The binder covers a patch of the bacterial serine/threonine-protein kinase HipA where an exposed loop runs beside a short helix rich in aromatic residues. The loop offers a leucine, serine and threonine hydroxyls, and backbone groups available for hydrogen bonding, while nearby strands and loops form the rim.

Here is the target sequence: MRAAQVLYKGDVAGVLTQNNNGTFHFKYHEDWLSDPLKPSISLTLPKIQAEFYSETLFPFFYHLLPEGANKRLVCRTFRIDKDDEFGILLHTSKIDTIGAVTLQRI

The starting design is a helical minibinder of 88 residues: MSLKEEAVELMKELIRALRKEGHYEEADQVKEIRFYIKYFDEFGGFQYSPKEIYRMAISAIDRLKEKVPNLKDKFEELRKLIEKLLAQ

This is the structural model for those sequences.
Amino acid sequence: MRAAQVLYKGDVAGVLTQNNNGTFHFKYHEDWLSDPLKPSISLTLPKIQAEFYSETLFPFFYHLLPEGANKRLVCRTFRIDKDDEFGILLHTSKIDTIGAVTLQRI
Amino acid sequence: MSLKEEAVELMKELIRALRKEGHYEEADQVKEIRFYIKYFDEFGGFQYSPKEIYRMAISAIDRLKEKVPNLKDKFEELRKLIEKLLAQ
């Protein structure tokens, strides 16, 4: 099991977890969920629901992954299996500051 | 060019315009929508149907056009394309 804090503009919004069976769970932090001024982090992860489950990486997080040559570069540089999407996401988040969402491994 | 390709290209224009004007959060939302529409057929286990994605996109466009009124005409053009896609 691996988990990361999901930050929106530097504030913790929730936790993304990869379970041992390869499934994923996202849960909004309670303070984020209860604050009407805090947005949903994704169109597909609306705050009307506190927790989300998926057999594969959620599409929102998937769209943050590098593609093509950049994906190959990240995998070679950090010695990450190309099928380890969570690992790629964590390392990409460390070096890519574009966009509002970043991840910090717990 | 297909309706899907037209919508994807218009979203590319919208993202550029939004970023040029400093609307980075709004640009990020359009980028997310563009990704779903362009690529959802290529993902196994995609938890949302195409119709659900198109409905989410329409809802987001309605919010975005009110937040960025000077791009409202482009958002309305996108909305019409996505409505046609939803109707297929």

The binder's second helix supplies most of the interface. Its E32, I33 and Y36 meet the target loop at S42, L43 and T44, and its F35 lies against Y62 and H63 in the target helix. All structures and effects on binding here are computed estimates, not measured results. Each candidate makes one or more replacements in the parent, the best design so far.

## Candidate 1: Two tyrosines and more

Would you keep Y36L+K38R+Y48G+I53V or drop it? Drop it; predicted binding suffers.

The binder's Y36 hydrogen-bonds to target S42 and T44 and rests against T44 and P59. Leucine has no hydroxyl and retains only the packing against T44. In the binder's loop, glycine gives up Y48's packing and backbone hydrogen bond with target T44. Binder positions 38 and 53 have little or no target contact, so the missing tyrosines are the likely cause.

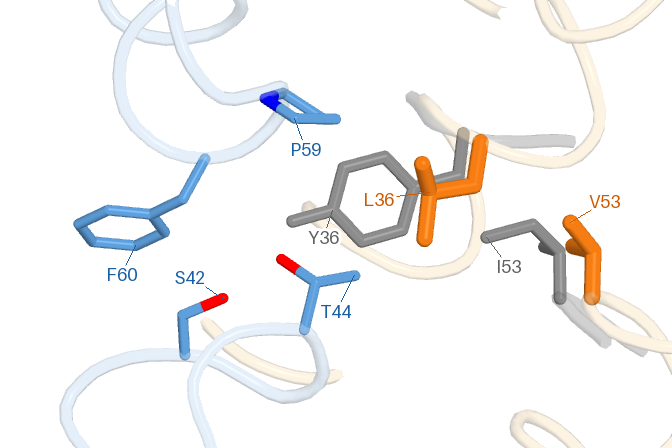
Y36L and I53V near target S42, T44, P59 and F60, with old side chains in gray, new ones in orange and target residues in blue. Here and below, any dashes link polar atoms that lie close in one sampled model; the discussion ignores those that don't recur across predictions.

## Candidate 2: A shorter acid

Is there any binding penalty from E25D+I53V? None is predicted, and no bonus either, so the parent stays.

The binder's E25 hydrogen-bonds to target Y8, lies against K9 and pairs with its positive charge. The shorter aspartate keeps only that salt bridge, which may be enough here. Valine at binder position 53 loses a faint contact with target T44.

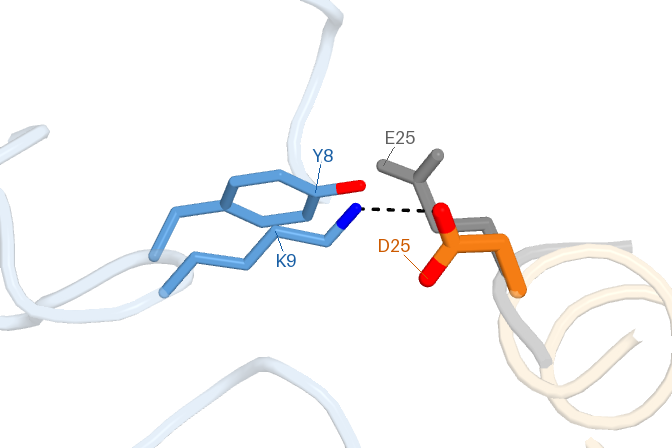
E25D beside target Y8 and K9.

## Candidate 3: Around the periphery

Does M11A+K31R+Y39K+Q47L damage binding to the target? It doesn't; modelled binding improves, and this becomes the parent.

In the binder's second helix, R31 grazes target H63 and L64, where lysine had no lasting contact. Binder K39 brushes target E67 as tyrosine did, and positions 11 and 47 have no consistent partner before or after. These contacts don't explain the gain, and no one replacement can take the credit.

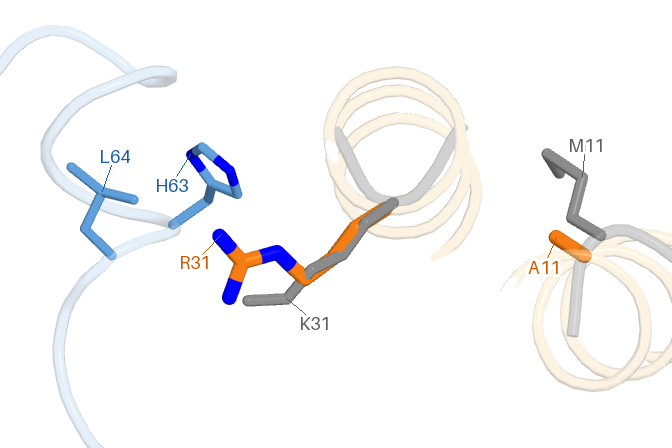
K31R and M11A, shown with target H63 and L64.

## Candidate 4: Acid to amide

Is there any binding benefit from E32N? None. It's a large predicted liability and is discarded.

The binder's E32 hydrogen-bonds to target S42 and the L43 backbone while fitting against S42, L43 and F60. With asparagine, the binder has no reliably predicted position on the target. Asparagine is shorter and uncharged, so the site probably depends on glutamate's reach, its charge or both.

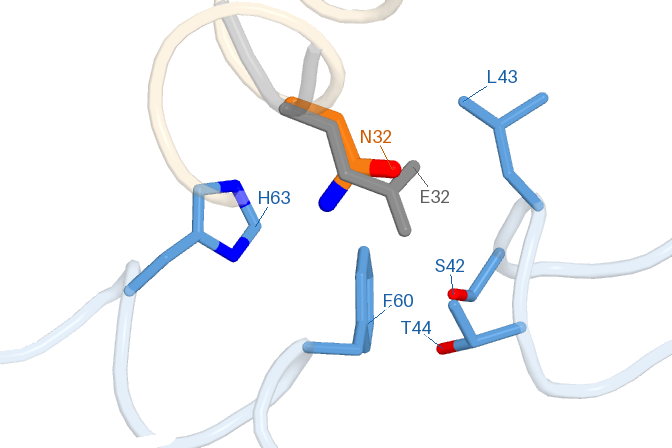
E32N laid onto the parent's pose, among target S42, L43, T44, F60 and H63.

## Candidate 5: Neighboring acids

For binding, is D28M+E32S an upgrade or a downgrade? A steep downgrade in the prediction, so the parent stays.

Methionine's side chain is ill suited to replace the hydrogen bond from binder D28 to the target's A100 backbone. One helical turn along, serine is probably too short to reach the target loop as E32 does. The binder's placement becomes uncertain, and the two effects can't be separated.

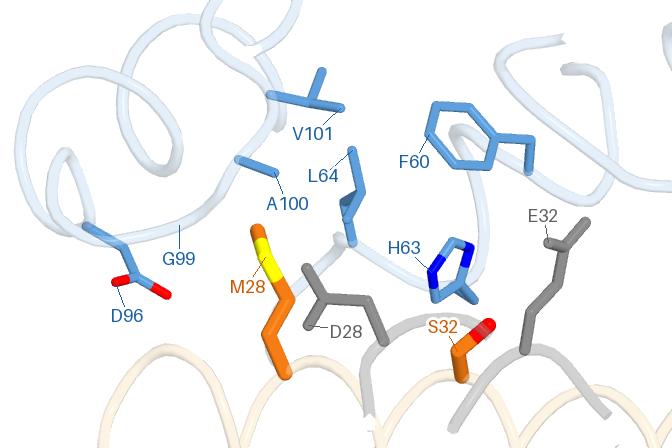
E32S and D28M, with target residues including F60, H63, G99 and A100.

## Candidate 6: A hydroxyl in the loop

Would you keep E21Q+R31K+E42N+F46Y or drop it? Either way; computed binding barely shifts, and the parent stays.

The binder's F46 rests on target P59, whereas tyrosine here only skims T56. Binder L47 gains packing against target F58, perhaps offsetting that loss. Binder K31 gives up arginine's light contacts, and positions 21 and 42 remain outside the interface.

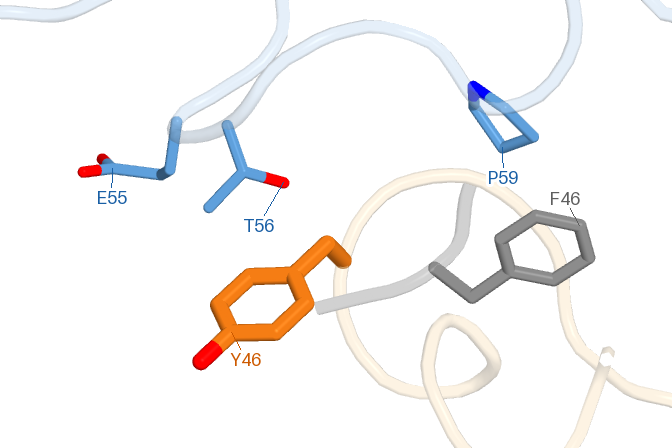
F46Y near target E55, T56 and P59.

## Candidate 7: Ring to amine

Is there any binding penalty from Y36K? Yes, a heavy predicted penalty, and the replacement is dropped.

In the parent, Y36 hydrogen-bonds to target T44 and sets its ring against T44 and P59. Lysine substitutes a flexible, charged chain, and no dependable bound arrangement emerges. This spot seems to suit a broad ring tipped with a hydroxyl.

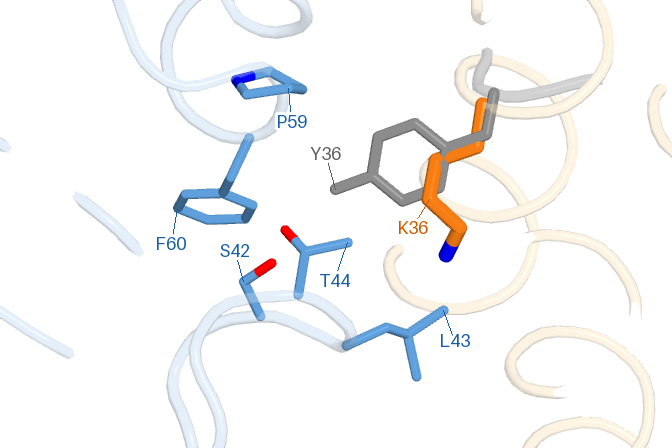
Y36K laid onto the parent's pose, near target S42, T44, P59 and F60.

## Candidate 8: Positions 21 and 31

Does E21Q+R31K damage binding? It doesn't; predicted binding is stable, and the parent is retained.

Binder position 21 still has no regular partner. Lysine at 31 settles against target H63, where arginine grazed H63 and L64. Either long, positive side chain seems acceptable, which argues against K31R alone explaining candidate 3.

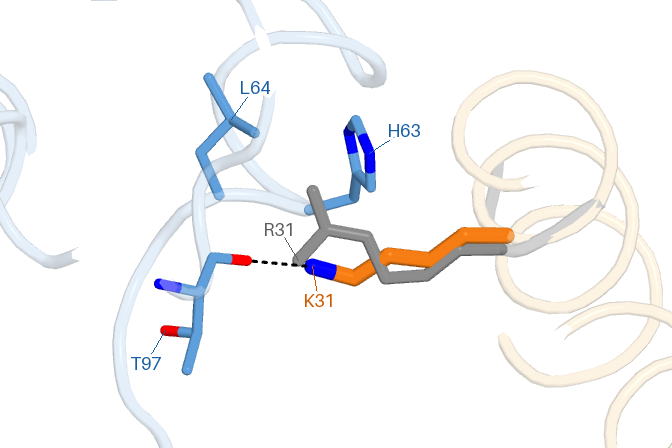
R31K beside target H63, L64 and T97.

## Candidate 9: Across the contact face

Is there any binding benefit from D28N+E32Q+I33R+F43I? None. It's a severe liability as modelled, and nothing carries forward.

The amides neutralize binder D28 and E32, both hydrogen-bonded to the target. Arginine puts a charge where binder I33 meets the target's greasy L43, and isoleucine removes the F43 ring from target P59 and Y62. Any of these could contribute, and the complex is too uncertain to tell which.

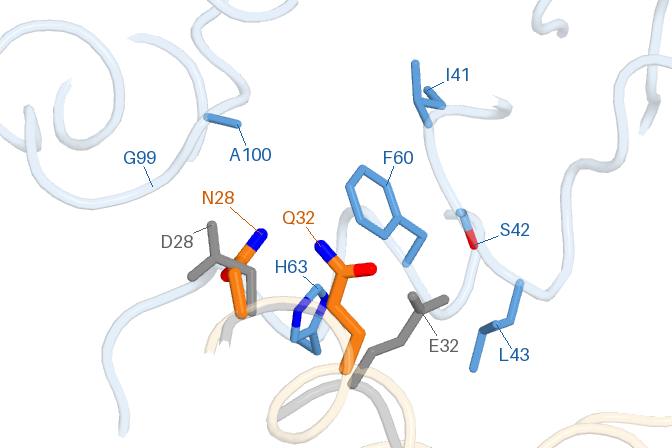
E32Q and D28N laid onto the parent's pose, near target S42, L43, F60 and A100.

## Candidate 10: Histidine and tryptophan

Is R19H+E32W an upgrade or a downgrade for binding? A large computed downgrade, so the parent stays.

R19, in the binder's first helix, only brushes target I98, making E32W the stronger suspect. Tryptophan brings a bulky ring system where a carboxylate bonded to target S42 and L43, and the binder no longer finds a convincing placement.

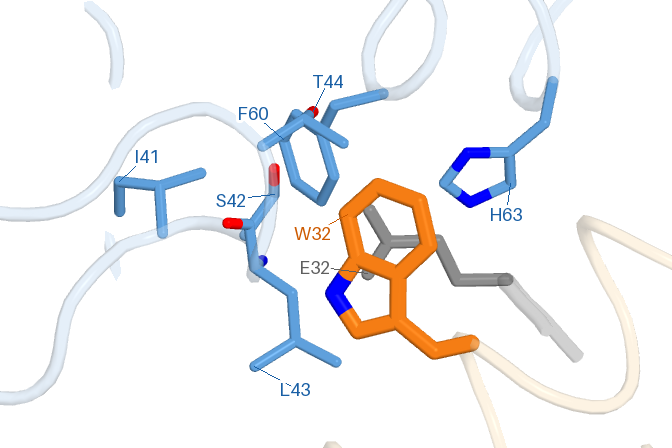
E32W among target S42, L43, T44, F60 and H63.

## Candidate 11: One base for another

Would you keep R19K or drop it? Either way; expected binding is about the same, and the parent keeps arginine.

Lysine preserves the charge but loses the glancing contact with target I98. That contact apparently matters little, which supports the suspicion of E32W in candidate 10.

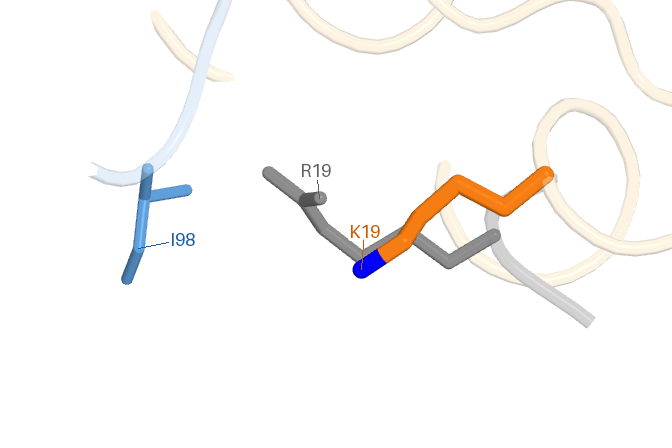
R19K near target I98.

## Candidate 12: Two nonpolar side chains

Is there any binding penalty from R31L+Y36M? Yes, a predicted penalty, and the pair is dropped.

Binder L31 leans on target H63. Methionine at 36 preserves the packing against target T44 and P59 but loses the hydrogen bond to T44, and binder E25 also loses its bond to target Y8. As in candidate 1, nonpolar contact seems an incomplete substitute for tyrosine, though neither candidate isolates that replacement.

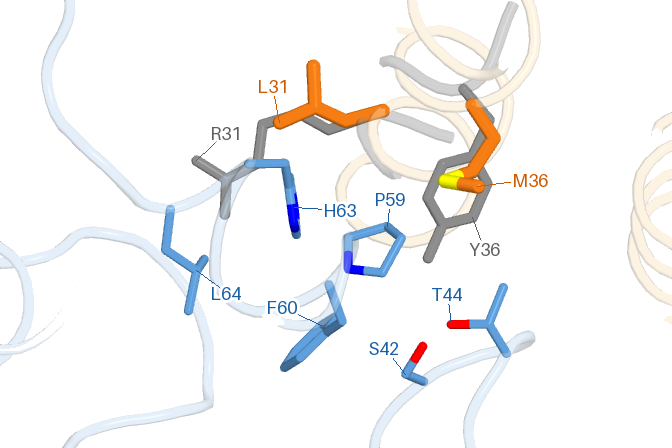
Y36M and R31L, with target T44, P59, H63 and L64.

## Candidate 13: Proline to valine

Does P50V damage binding? It doesn't; predicted binding improves, and this becomes the parent.

Position 50, in the binder's third helix, makes no sustained target contact with either side chain. Elsewhere, binder D28 gains packing against target G99, and binder F40 against target P59. Proline restricts the backbone, so removing it may let the binder settle differently against the target.

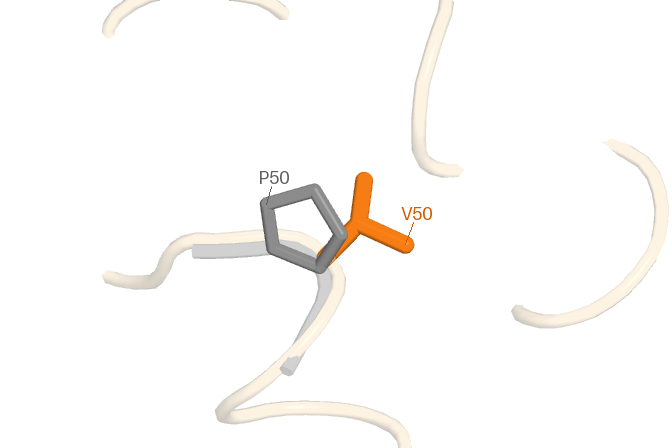
P50V, with no target residue close enough to be drawn.

## Candidate 14: Smaller side chains

Is there any binding benefit from R31V+F35N+Y36A+F46L? None. It's a major liability in the prediction and is discarded.

The binder loses the rings of F35 (against target Y62 and H63), Y36 (against T44 and P59) and F46 (against P59), along with the lightly engaged R31. No trustworthy bound structure results, plausibly because so much aromatic surface disappears together with Y36's hydroxyl.

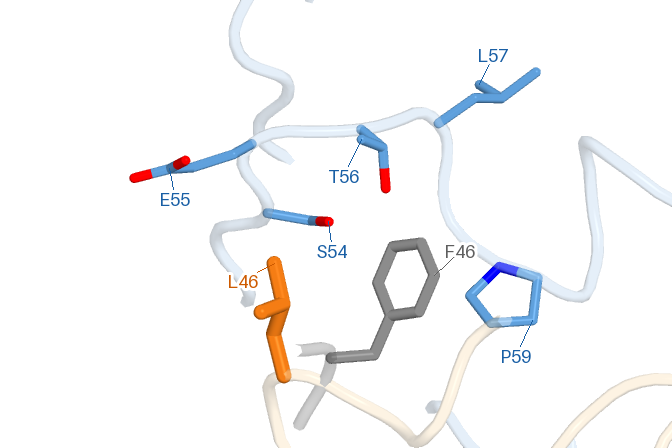
F46L near target S54, T56, L57 and P59.

## Candidate 15: Acid to ring

For binding, is E32F+L47I an upgrade or a downgrade? A sharp predicted downgrade, so the parent stays.

Binder F32 nestles against target L43, T44, P59, F60 and H63, but cannot make glutamate's hydrogen bonds. Binder D28 and Y36 also lose their bonds to target A100 and T44, and binder F40 leaves target P59. Binder M56 gains contact with target L43, while position 47 remains marginal. Extra packing apparently cannot pay for the lost polar contacts.

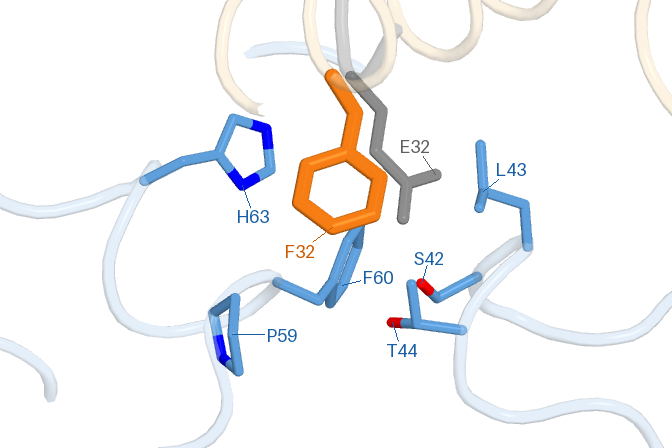
E32F among target S42, L43, T44, P59, F60 and H63.

## Candidate 16: Positions 29 and 46

Would you keep Q29I+F46Y or drop it? Keep it; modelled binding improves, giving a new parent.

Where binder F46 rested on target P59, Y46 lies against S54, F58 and P59 and hydrogen-bonds to the T44 backbone. Binder Y48 also gains contact with target P46, while binder positions 29 and 60 lose touch with target L43. Tyrosine looks like the main contributor, but it made no such bond in candidate 6, so its value probably depends on the surrounding sequence.

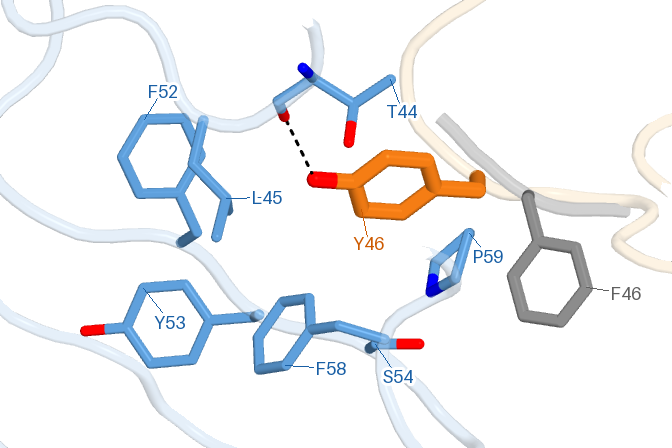
F46Y with target T44, S54, F58 and P59.

## Candidate 17: Two phenylalanines

Is there any binding penalty from Y46F+M56F? Yes, a computed penalty, and the parent is retained.

Binder F46 keeps the packing against target S54, F58 and P59 but lacks the hydroxyl that bonds to T44, and binder Y48 loses its contact with target P46. Position 56, in the binder's third helix, only grazes target L43 either way. This points to the hydroxyl, although M56F could share the blame.

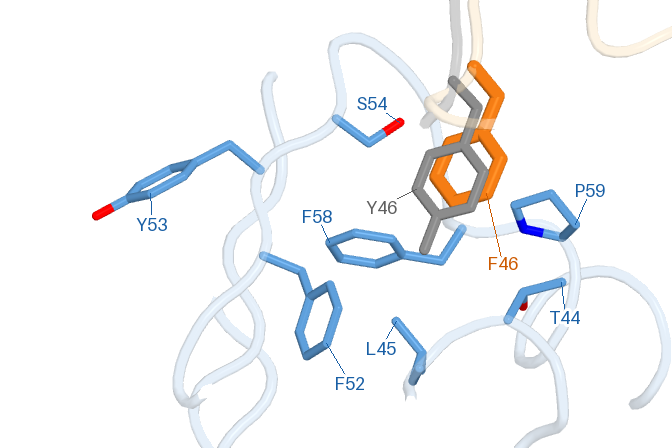
Y46F with target T44, S54, F58 and P59.

## Candidate 18: Positions 25 and 53

Does E25D+I53V damage binding in this parent? It doesn't; predicted binding improves, and both replacements are kept.

As in candidate 2, binder D25 holds the salt bridge to target K9 while giving up the packing there and the bond to Y8. This time binder V53 stays in light contact with target T44, and binder A60 regains its packing against target L43. These small differences may help, but they don't clearly explain why a previously neutral pair now pays off.

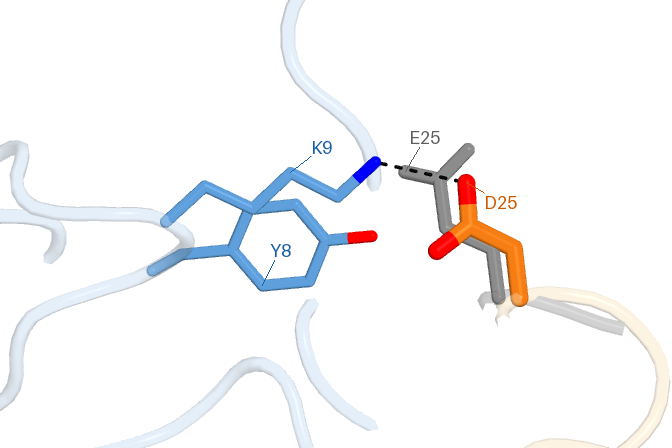
E25D beside target Y8 and K9.

## What HipA wants from a binder

Candidate 18 is the best design overall, with far better predicted binding than the start. It carries M11A+E25D+Q29I+K31R+Y39K+F46Y+Q47L+P50V+I53V.

Its sequence is: MSLKEEAVELAKELIRALRKEGHYDEADIVREIRFYIKKFDEFGGYLYSVKEVYRMAISAIDRLKEKVPNLKDKFEELRKLIEKLLAQ

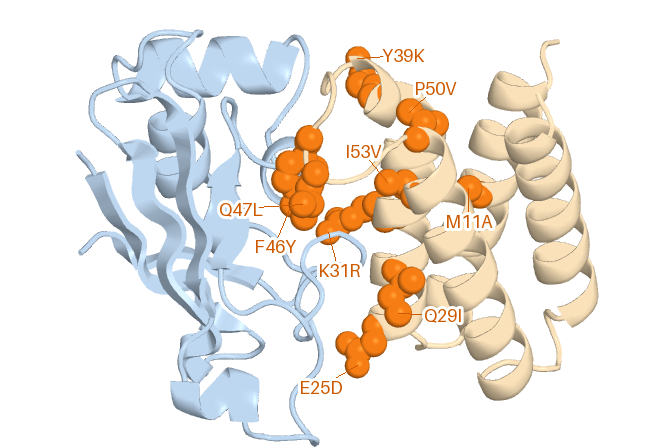
The whole final complex, with the target in pale blue, the binder in pale orange and side chains that differ from the start as orange spheres.

Above all, the predictions favor hydrogen bonds to the target's S42–T44 loop. These come from a glutamate at binder position 32, a tyrosine at 36 and, where the surrounding sequence allows, another tyrosine at 46.

Around those bonds, the favored design places nonpolar side chains. Binder I33 and A60 meet target L43, the rings of F35, F40 and F43 cover the target helix at P59, Y62 and H63, and binder L47 and Y48 reach target F52, T44 and P46. At the rim, either acid at binder position 25 pairs with target K9, and binder positions 19 and 31 accept lysine or arginine.

The predictions disfavor shortening E32 or exchanging it for a ring, trading the hydrogen-bonding tyrosines for nonpolar or charged residues, and stripping aromatics from the contact face. With that core intact, they can reward replacements away from the interface, such as P50V, as well as replacements that made no difference in an earlier parent.